# Tuning an antibody against a mercuric ion-binding protein

On the mercuric ion-binding protein of *Komagataeibacter*, a helix runs beside the edge of a β-strand. The antibody Fv studied here covers both, meeting a mix of small hydrophobic side chains, polar residues and exposed backbone.

Target sequence: MAATGLQQVEGIENMETLTINIGGMTCDGCASKVVHALESVEGVSMVQVSLEKGKATVTYDGRYTNVDDLFAAVDDAGFDAGY

Starting antibody: VH: EVQLVESGGGLVQPGGSLRLSCAASGFAFAAFYMNWVRQAPGKGLEWVGEIKNKADGYTTHYAESVKGRFTISRDDSKNSLYLQMNSLKTEDTAVYYCARRMKVTIDGESFRTSLDPWGQGTTVTVSS VL: DIVMTQTPLSLSVTPGQPASISCKSSQSLLASYGMTFFNWVLQKPGQSPQRLIYEVDVRSSGVPDRFSGSGSGTDFTLKISRVEAEDVGVYYCMQYLGLITFGQGTKLEIK

Predicted structure:
């Protein structure tokens, strides 16, 4: 099963989209830290953060990264990543 | 591995034209914004312009020094970025680099990341 | 356009010693959500530019931890705690809040 929030990017066979629930993102600077953490992962091509919903949506190339790496990046930035 | 390789540089006379190419590999080129930056001999870096992705209408922006003379385009099916340079001046002599930029969004507001990576450059010489 | 002013423009350092480079922007680079649109670029001799540090203080992949960035608003600093021979090159500050502009560059040399 694709993780909840995963979907294929039209026209790009290896690109996937993942929506990550993010706990602890309670300040303005928090969204910036999450963007920074995800942007740094090789294979990521788009990052959308909703501070109000506590979510990040990431488009990535599965040849270079995976869900576990994306979750780890968020966790390493000091936030709780989950589905 | 992400790579950007510029080509098409050369010697051209003032008033002439030249078309540069930047071949991209190792990433989903179509999703990214692309930029040109140049460096005159012995000088610093100067941003030339940017082209956005398809979702944002392939919109272009240029430095004042090149407006009306340079045109940025891209062909996503070929993973290629182009710089058409017309009415060239001796001041346009430089190494031309392409560079990649990502769009990010926070609560509906869009931002653009810094330039990473940069290509290896291609040299343009405008001289009589 | 946002003007970026670097000091010094040239720096000669004994290996193993620290180095510091300052950059000032003509307006604040702080934007919404705590984002600051400032980075450092290094161009080693004979090479293309490479991103060194972005968003003020975030090292790009592969950049040694002897490099650090700091600053806020309009005043930014790049520090190298112990300069090595491989650090030679020209360091540019850069803003990407508006239309991209660069500082004049700081040439780092080994004594």

HC and LC mark the antibody's heavy and light chains, and numbering is sequential along each chain. At the start, CDR-H3 pairs with the target strand at V47 and V49, while the light chain meets the helix at S32, H36, E39 and S40.

All structures and outcomes are inferred from a computer model of the interface, not measured. Each mutant is compared with the working design, the best sequence up to that point.

## LC Y33F

LC Y33F leaves predicted affinity essentially unchanged and is not adopted. Either ring at this CDR-L1 position rests against target L51, which suggests that the tyrosine hydroxyl adds little.

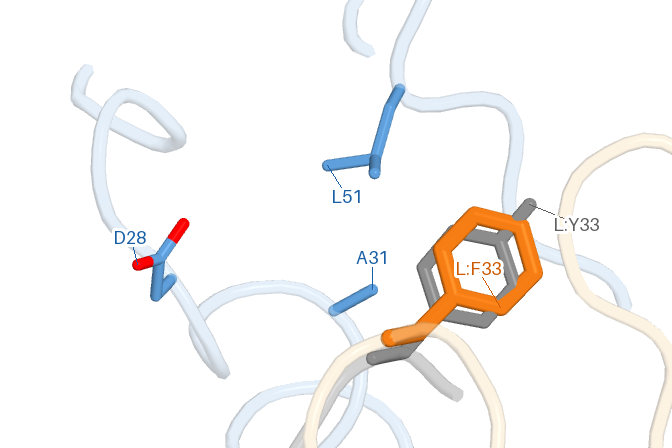
LC Y33F near target D28, A31 and L51, with the old side chain in gray, the new one in orange and target residues in blue. The close-ups each come from a single predicted structure, whose polar contacts are dashed; the text counts only contacts that most of the models share.

## LC Y33N

The LC Y33N mutant is predicted to bind more weakly. Asparagine loses the contact with target L51 and only grazes target D28. Since phenylalanine is tolerated, the ring's bulk and nonpolar surface probably matter.

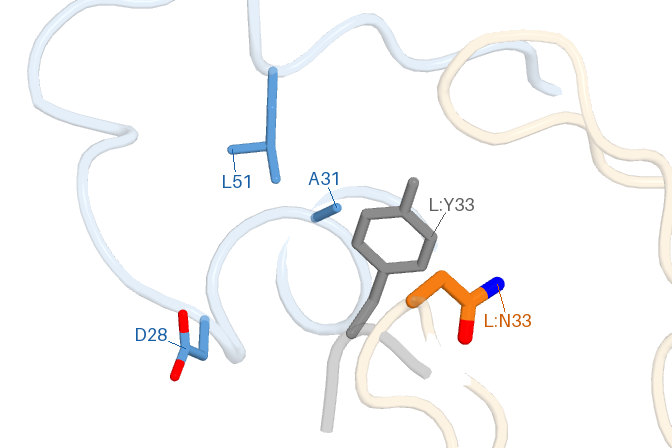
LC Y33N with target D28, A31 and L51.

## LC Y54R + LC V58T

Together, LC Y54R + LC V58T make no appreciable difference in silico and are set aside. The framework arginine, like the tyrosine, lies against target H36 and hydrogen-bonds to S40, and it adds hydrogen bonding to H36. In CDR-L2, threonine gives up the valine's contact with that histidine. Gain and loss may cancel, or both may be minor.

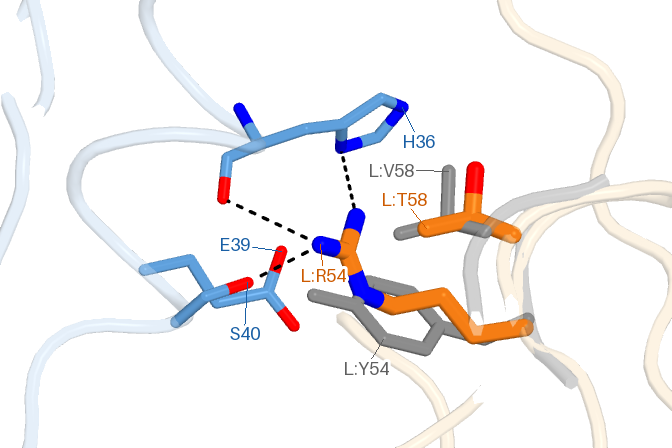
LC Y54R + LC V58T beside target H36, E39 and S40.

## HC A28K

HC A28K is expected to reduce affinity. In CDR-H1, lysine keeps the alanine's contact with target M15 and adds a hydrogen bond to the backbone of target E13. It also brings a positive charge close to target R63, and that repulsion may outweigh the new bond.

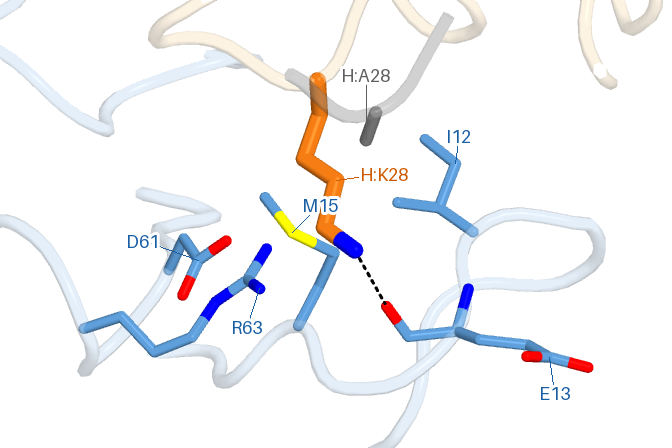
HC A28K among target residues including E13, M15 and R63.

## HC D107L

The calculation strongly disfavors HC D107L. The original CDR-H3 aspartate pairs backbone to backbone with target V49, sits against S50 and L51, and hydrogen-bonds to the L51 backbone. Leucine removes a negative charge near target E52, but its side chain cannot hydrogen-bond. The mutant has no reliable modelled placement, so that explanation remains tentative.

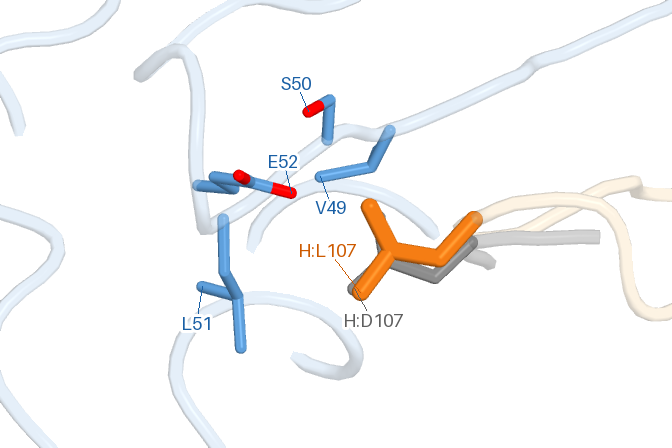
HC D107L with target V49, S50, L51 and E52.

## HC F32N + HC M102N

HC F32N + HC M102N gives a much poorer predicted binder. In the working design, HC F32 of CDR-H1 touches target S45, and HC M102 of CDR-H3 covers target V44 and S45. Two short amides probably cannot replace this nonpolar packing. The mutant's position on the target is uncertain, however, and neither change can be blamed alone.

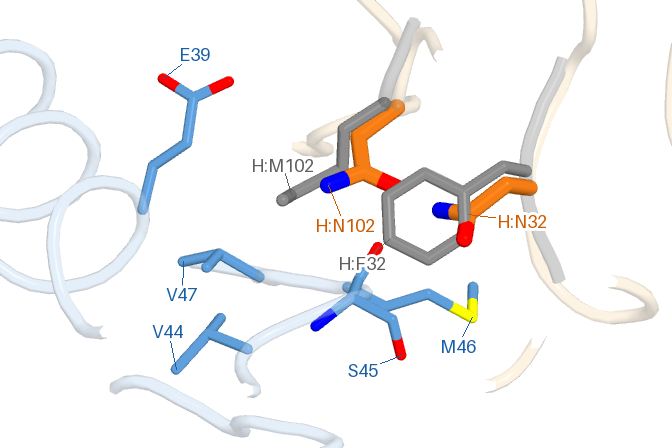
HC F32N + HC M102N near target E39 and V44 through V47.

## HC D107G

With HC D107G, the antibody is predicted to bind far more weakly. Glycine preserves the backbone pairing with target V49 but loses the packing against S50 and L51 and the hydrogen bond to the L51 backbone. Taken with the leucine result, this suggests that the short, hydrogen-bond-accepting side chain is valuable despite nearby target E52.

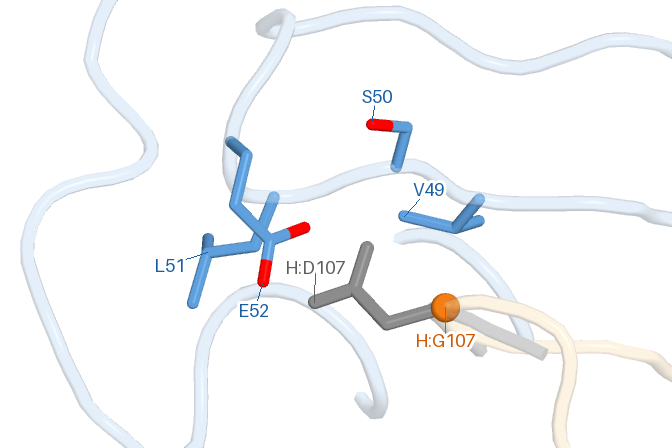
HC D107G alongside target V49 through E52.

## HC G26Q + LC Y33D

The pair HC G26Q + LC Y33D underperforms in silico. In CDR-H1, glycine only brushes target Y64, and glutamine does little more, skimming Y64 and E42. The aspartate loses the tyrosine's contact with target L51 and finds no stable replacement. Loss of the ring would fit the LC Y33N result, although these two changes are not separated.

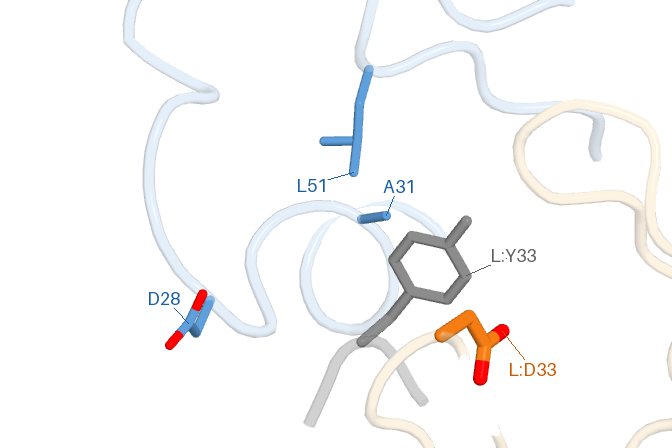
LC Y33D with target D28, A31 and L51.

## LC F37K

LC F37K is expected to enhance affinity, and this mutant becomes the working design. Neither side chain at this CDR-L1 position makes lasting contact with the target, so the effect is presumably indirect.

Nearby, the LC Y33 backbone gains a hydrogen bond to target S32, and LC M35 reaches target V35. Meanwhile, LC R51 loses its salt bridge to target E39, and LC Y54 loses its packing against target H36. The loop may settle on the helix in a way that more than repays these losses.

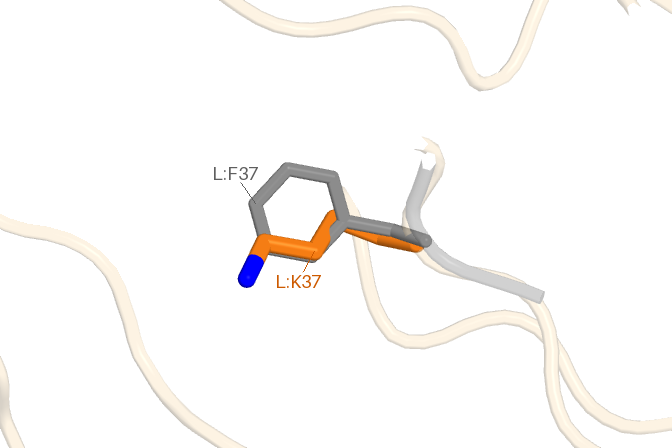
The site of LC F37K, with no target residue close enough to draw.

## LC Y33F with LC K37 in place

Repeated in the new background, LC Y33F is neutral in the calculation and is not retained. The tyrosine's backbone hydrogen bond to target S32 gives way to phenylalanine packing against target D28 and L51, apparently an even trade.

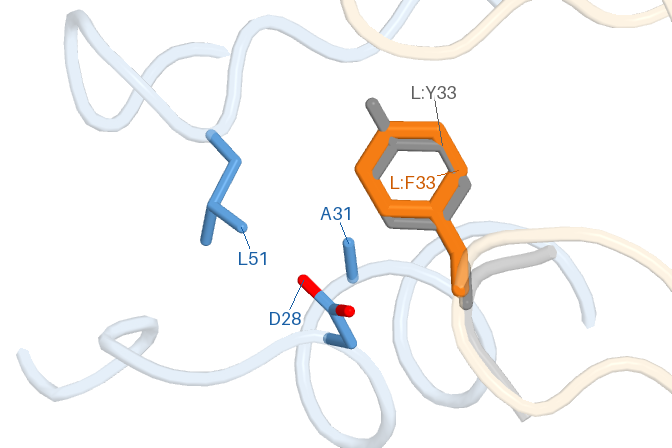
LC Y33F beside target D28, A31 and L51.

## HC R112I + LC Y33F

HC R112I + LC Y33F outperforms the working design in silico, and both changes are carried forward. LC F33 leans on target D28 while keeping the backbone hydrogen bond to S32. LC Y54 regains its packing against target H36, and HC D107 no longer lies close to target E52, though it loses a hydrogen bond to S50.

Neither arginine nor isoleucine at HC 112 steadily touches the target. Because LC Y33F alone is neutral, the comparison points to HC R112I, by itself or in concert with the phenylalanine, perhaps through the shape of CDR-H3.

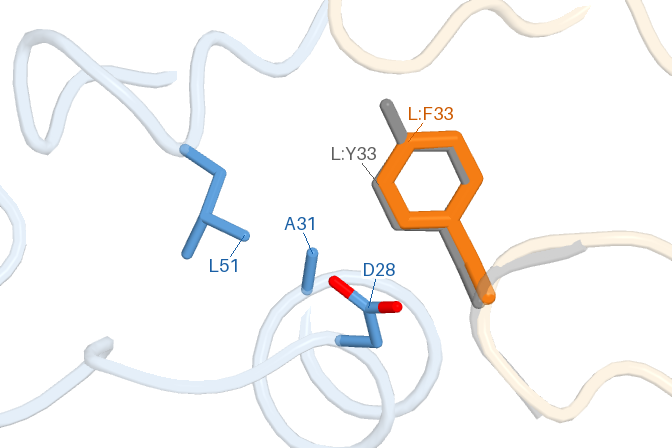
LC Y33F shown with target D28, A31 and L51.

## HC M102H

HC M102H yields a poorer predicted binder. Methionine fits against target E39, V44 and S45, whereas histidine only skims them. A rigid, polar ring probably follows this surface less well than a flexible, nonpolar chain. New contacts elsewhere, from HC T105 to target Q48 and from LC Y54 to target S40, do not make up the difference.

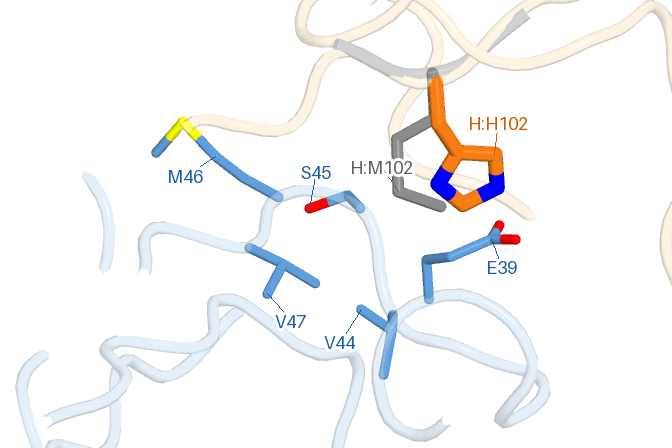
HC M102H near target E39 and V44 through V47.

## HC M102D

HC M102D is expected to reduce affinity sharply. No trustworthy arrangement of the complex emerges, so the new contacts are unknown. Aspartate would plausibly forfeit the methionine's packing and place a negative charge near target E39. The working design keeps methionine.

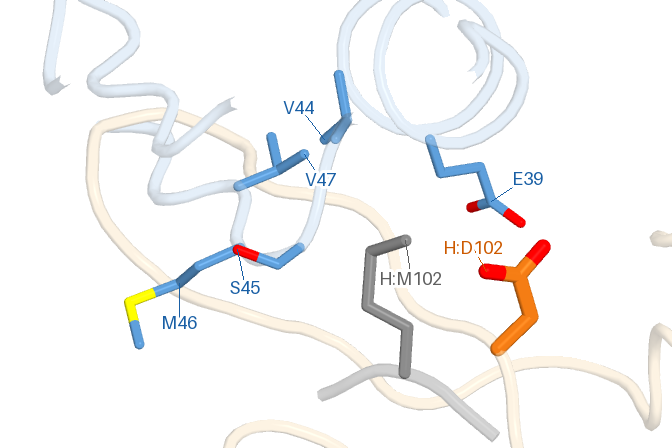
HC M102D laid onto the earlier design's pose, with target E39 and V44 through V47.

## LC G34E + LC Y54F

The LC G34E + LC Y54F mutant is predicted to bind more tightly and becomes the working design. Where glycine has no stable contact, glutamate extends CDR-L1 onto target D28 and G29. Since target D28 is also acidic, any benefit there probably comes from packing rather than charge.

LC F54 still lies against target H36 and E39, but lacks the tyrosine's hydrogen bond to the H36 backbone. That bond appears dispensable here, although the gain cannot be assigned to either change alone.

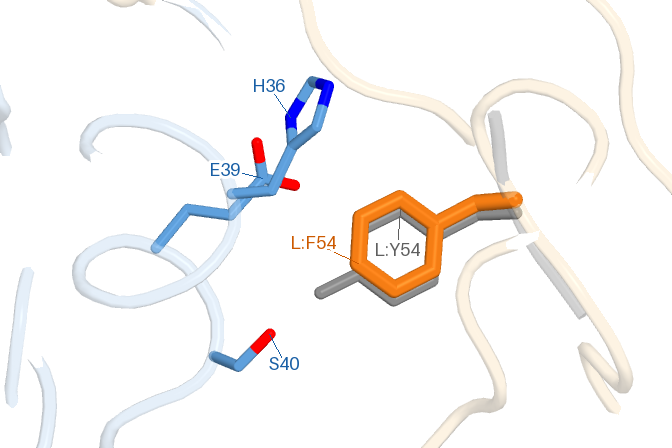
LC Y54F beside target H36, E39 and S40.

## HC G26L + LC E34D

Predicted affinity holds roughly steady with HC G26L + LC E34D, so neither change is kept. Leucine turns a glancing contact with target Y64 into fuller packing, while the shorter aspartate retains target G29 but lets go of D28. The effects may offset each other, or each may be small.

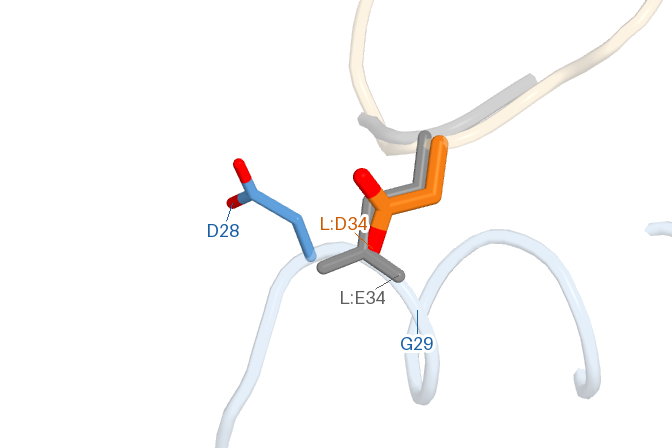
LC E34D with target D28 and G29.

## HC I106A

HC I106A underperforms by a wide margin in silico. This CDR-H3 isoleucine bridges the target's helix and strand, contacting A31, V35 and V49. Alanine scarcely reaches V49 and probably leaves that hydrophobic hollow unfilled.

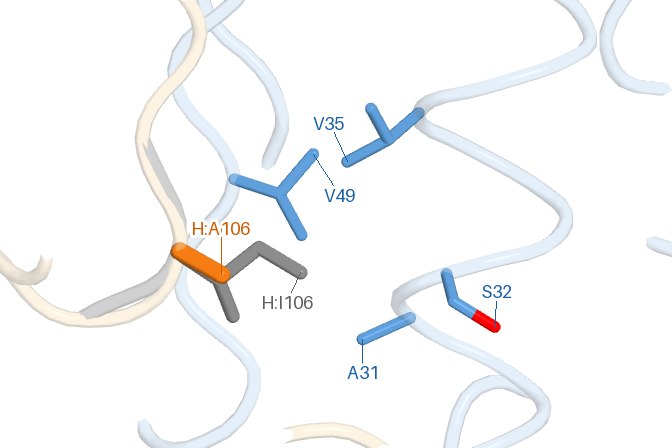
HC I106A among target A31, S32, V35 and V49.

## HC I106Y

HC I106Y is heavily disfavored by the calculation. Tyrosine keeps target A31 and V49, reaches L51 and hydrogen-bonds to D28, but loses V35. Although some contacts appear elsewhere, LC F33 loses its backbone bond to target S32, and LC E34 trades packing against target G29 for a hydrogen bond. The large ring may unsettle CDR-L1. With alanine also disfavored, the site seems to select for shape, and isoleucine stays.

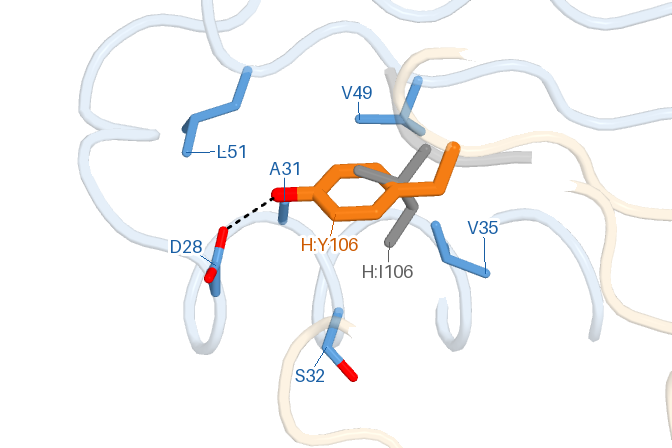
HC I106Y with target D28, A31, S32, V35, V49 and L51.

## The resulting design

The best design overall carries HC R112I + LC Y33F + LC G34E + LC F37K + LC Y54F. It is a far better predicted binder than the starting antibody, and its interface is modelled with confidence.

Final sequence: VH: EVQLVESGGGLVQPGGSLRLSCAASGFAFAAFYMNWVRQAPGKGLEWVGEIKNKADGYTTHYAESVKGRFTISRDDSKNSLYLQMNSLKTEDTAVYYCARRMKVTIDGESFITSLDPWGQGTTVTVSS VL: DIVMTQTPLSLSVTPGQPASISCKSSQSLLASFEMTKFNWVLQKPGQSPQRLIFEVDVRSSGVPDRFSGSGSGTDFTLKISRVEAEDVGVYYCMQYLGLITFGQGTKLEIK

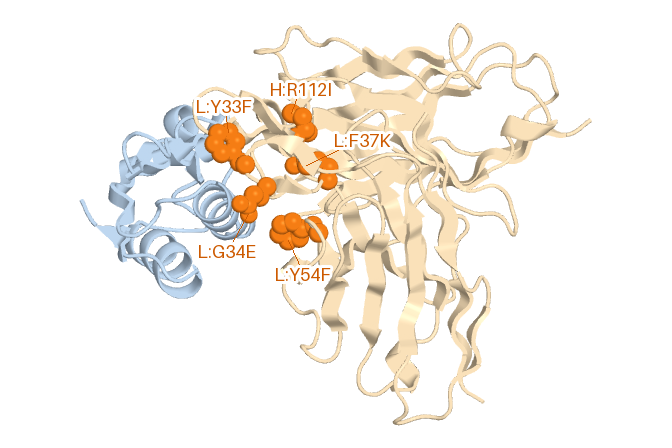
The whole final complex, with the target in pale blue, the antibody in pale orange and side chains that differ from the start as orange spheres.

## What this target wants from a binder

Along the strand, the predictions favor a CDR-H3 that pairs its backbone with target V47 and V49 through HC T105 and HC D107. They prefer a branched, medium-sized hydrophobe at HC 106, aspartate at HC 107 to bond with the target L51 backbone, and flexible, nonpolar methionine at HC 102 against target E39, V44 and S45.

Along the helix, they favor an aromatic ring at LC 33 and a combination of LC E34 against target D28 and G29 with LC F54 against target H36 and E39. LC M35 covers target S32, V35 and H36. Residues without direct contacts also deserve attention, as LC K37 and probably HC I112 illustrate.

The calculations argue against much smaller or bulkier residues at HC 106, polar or acidic replacements at HC 102, loss of the hydrogen-bonding side chain at HC 107, small polar residues at LC 33, and a positive charge at HC 28 near target R63. An added hydrogen bond appears to be a poor bargain when it costs hydrophobic fit.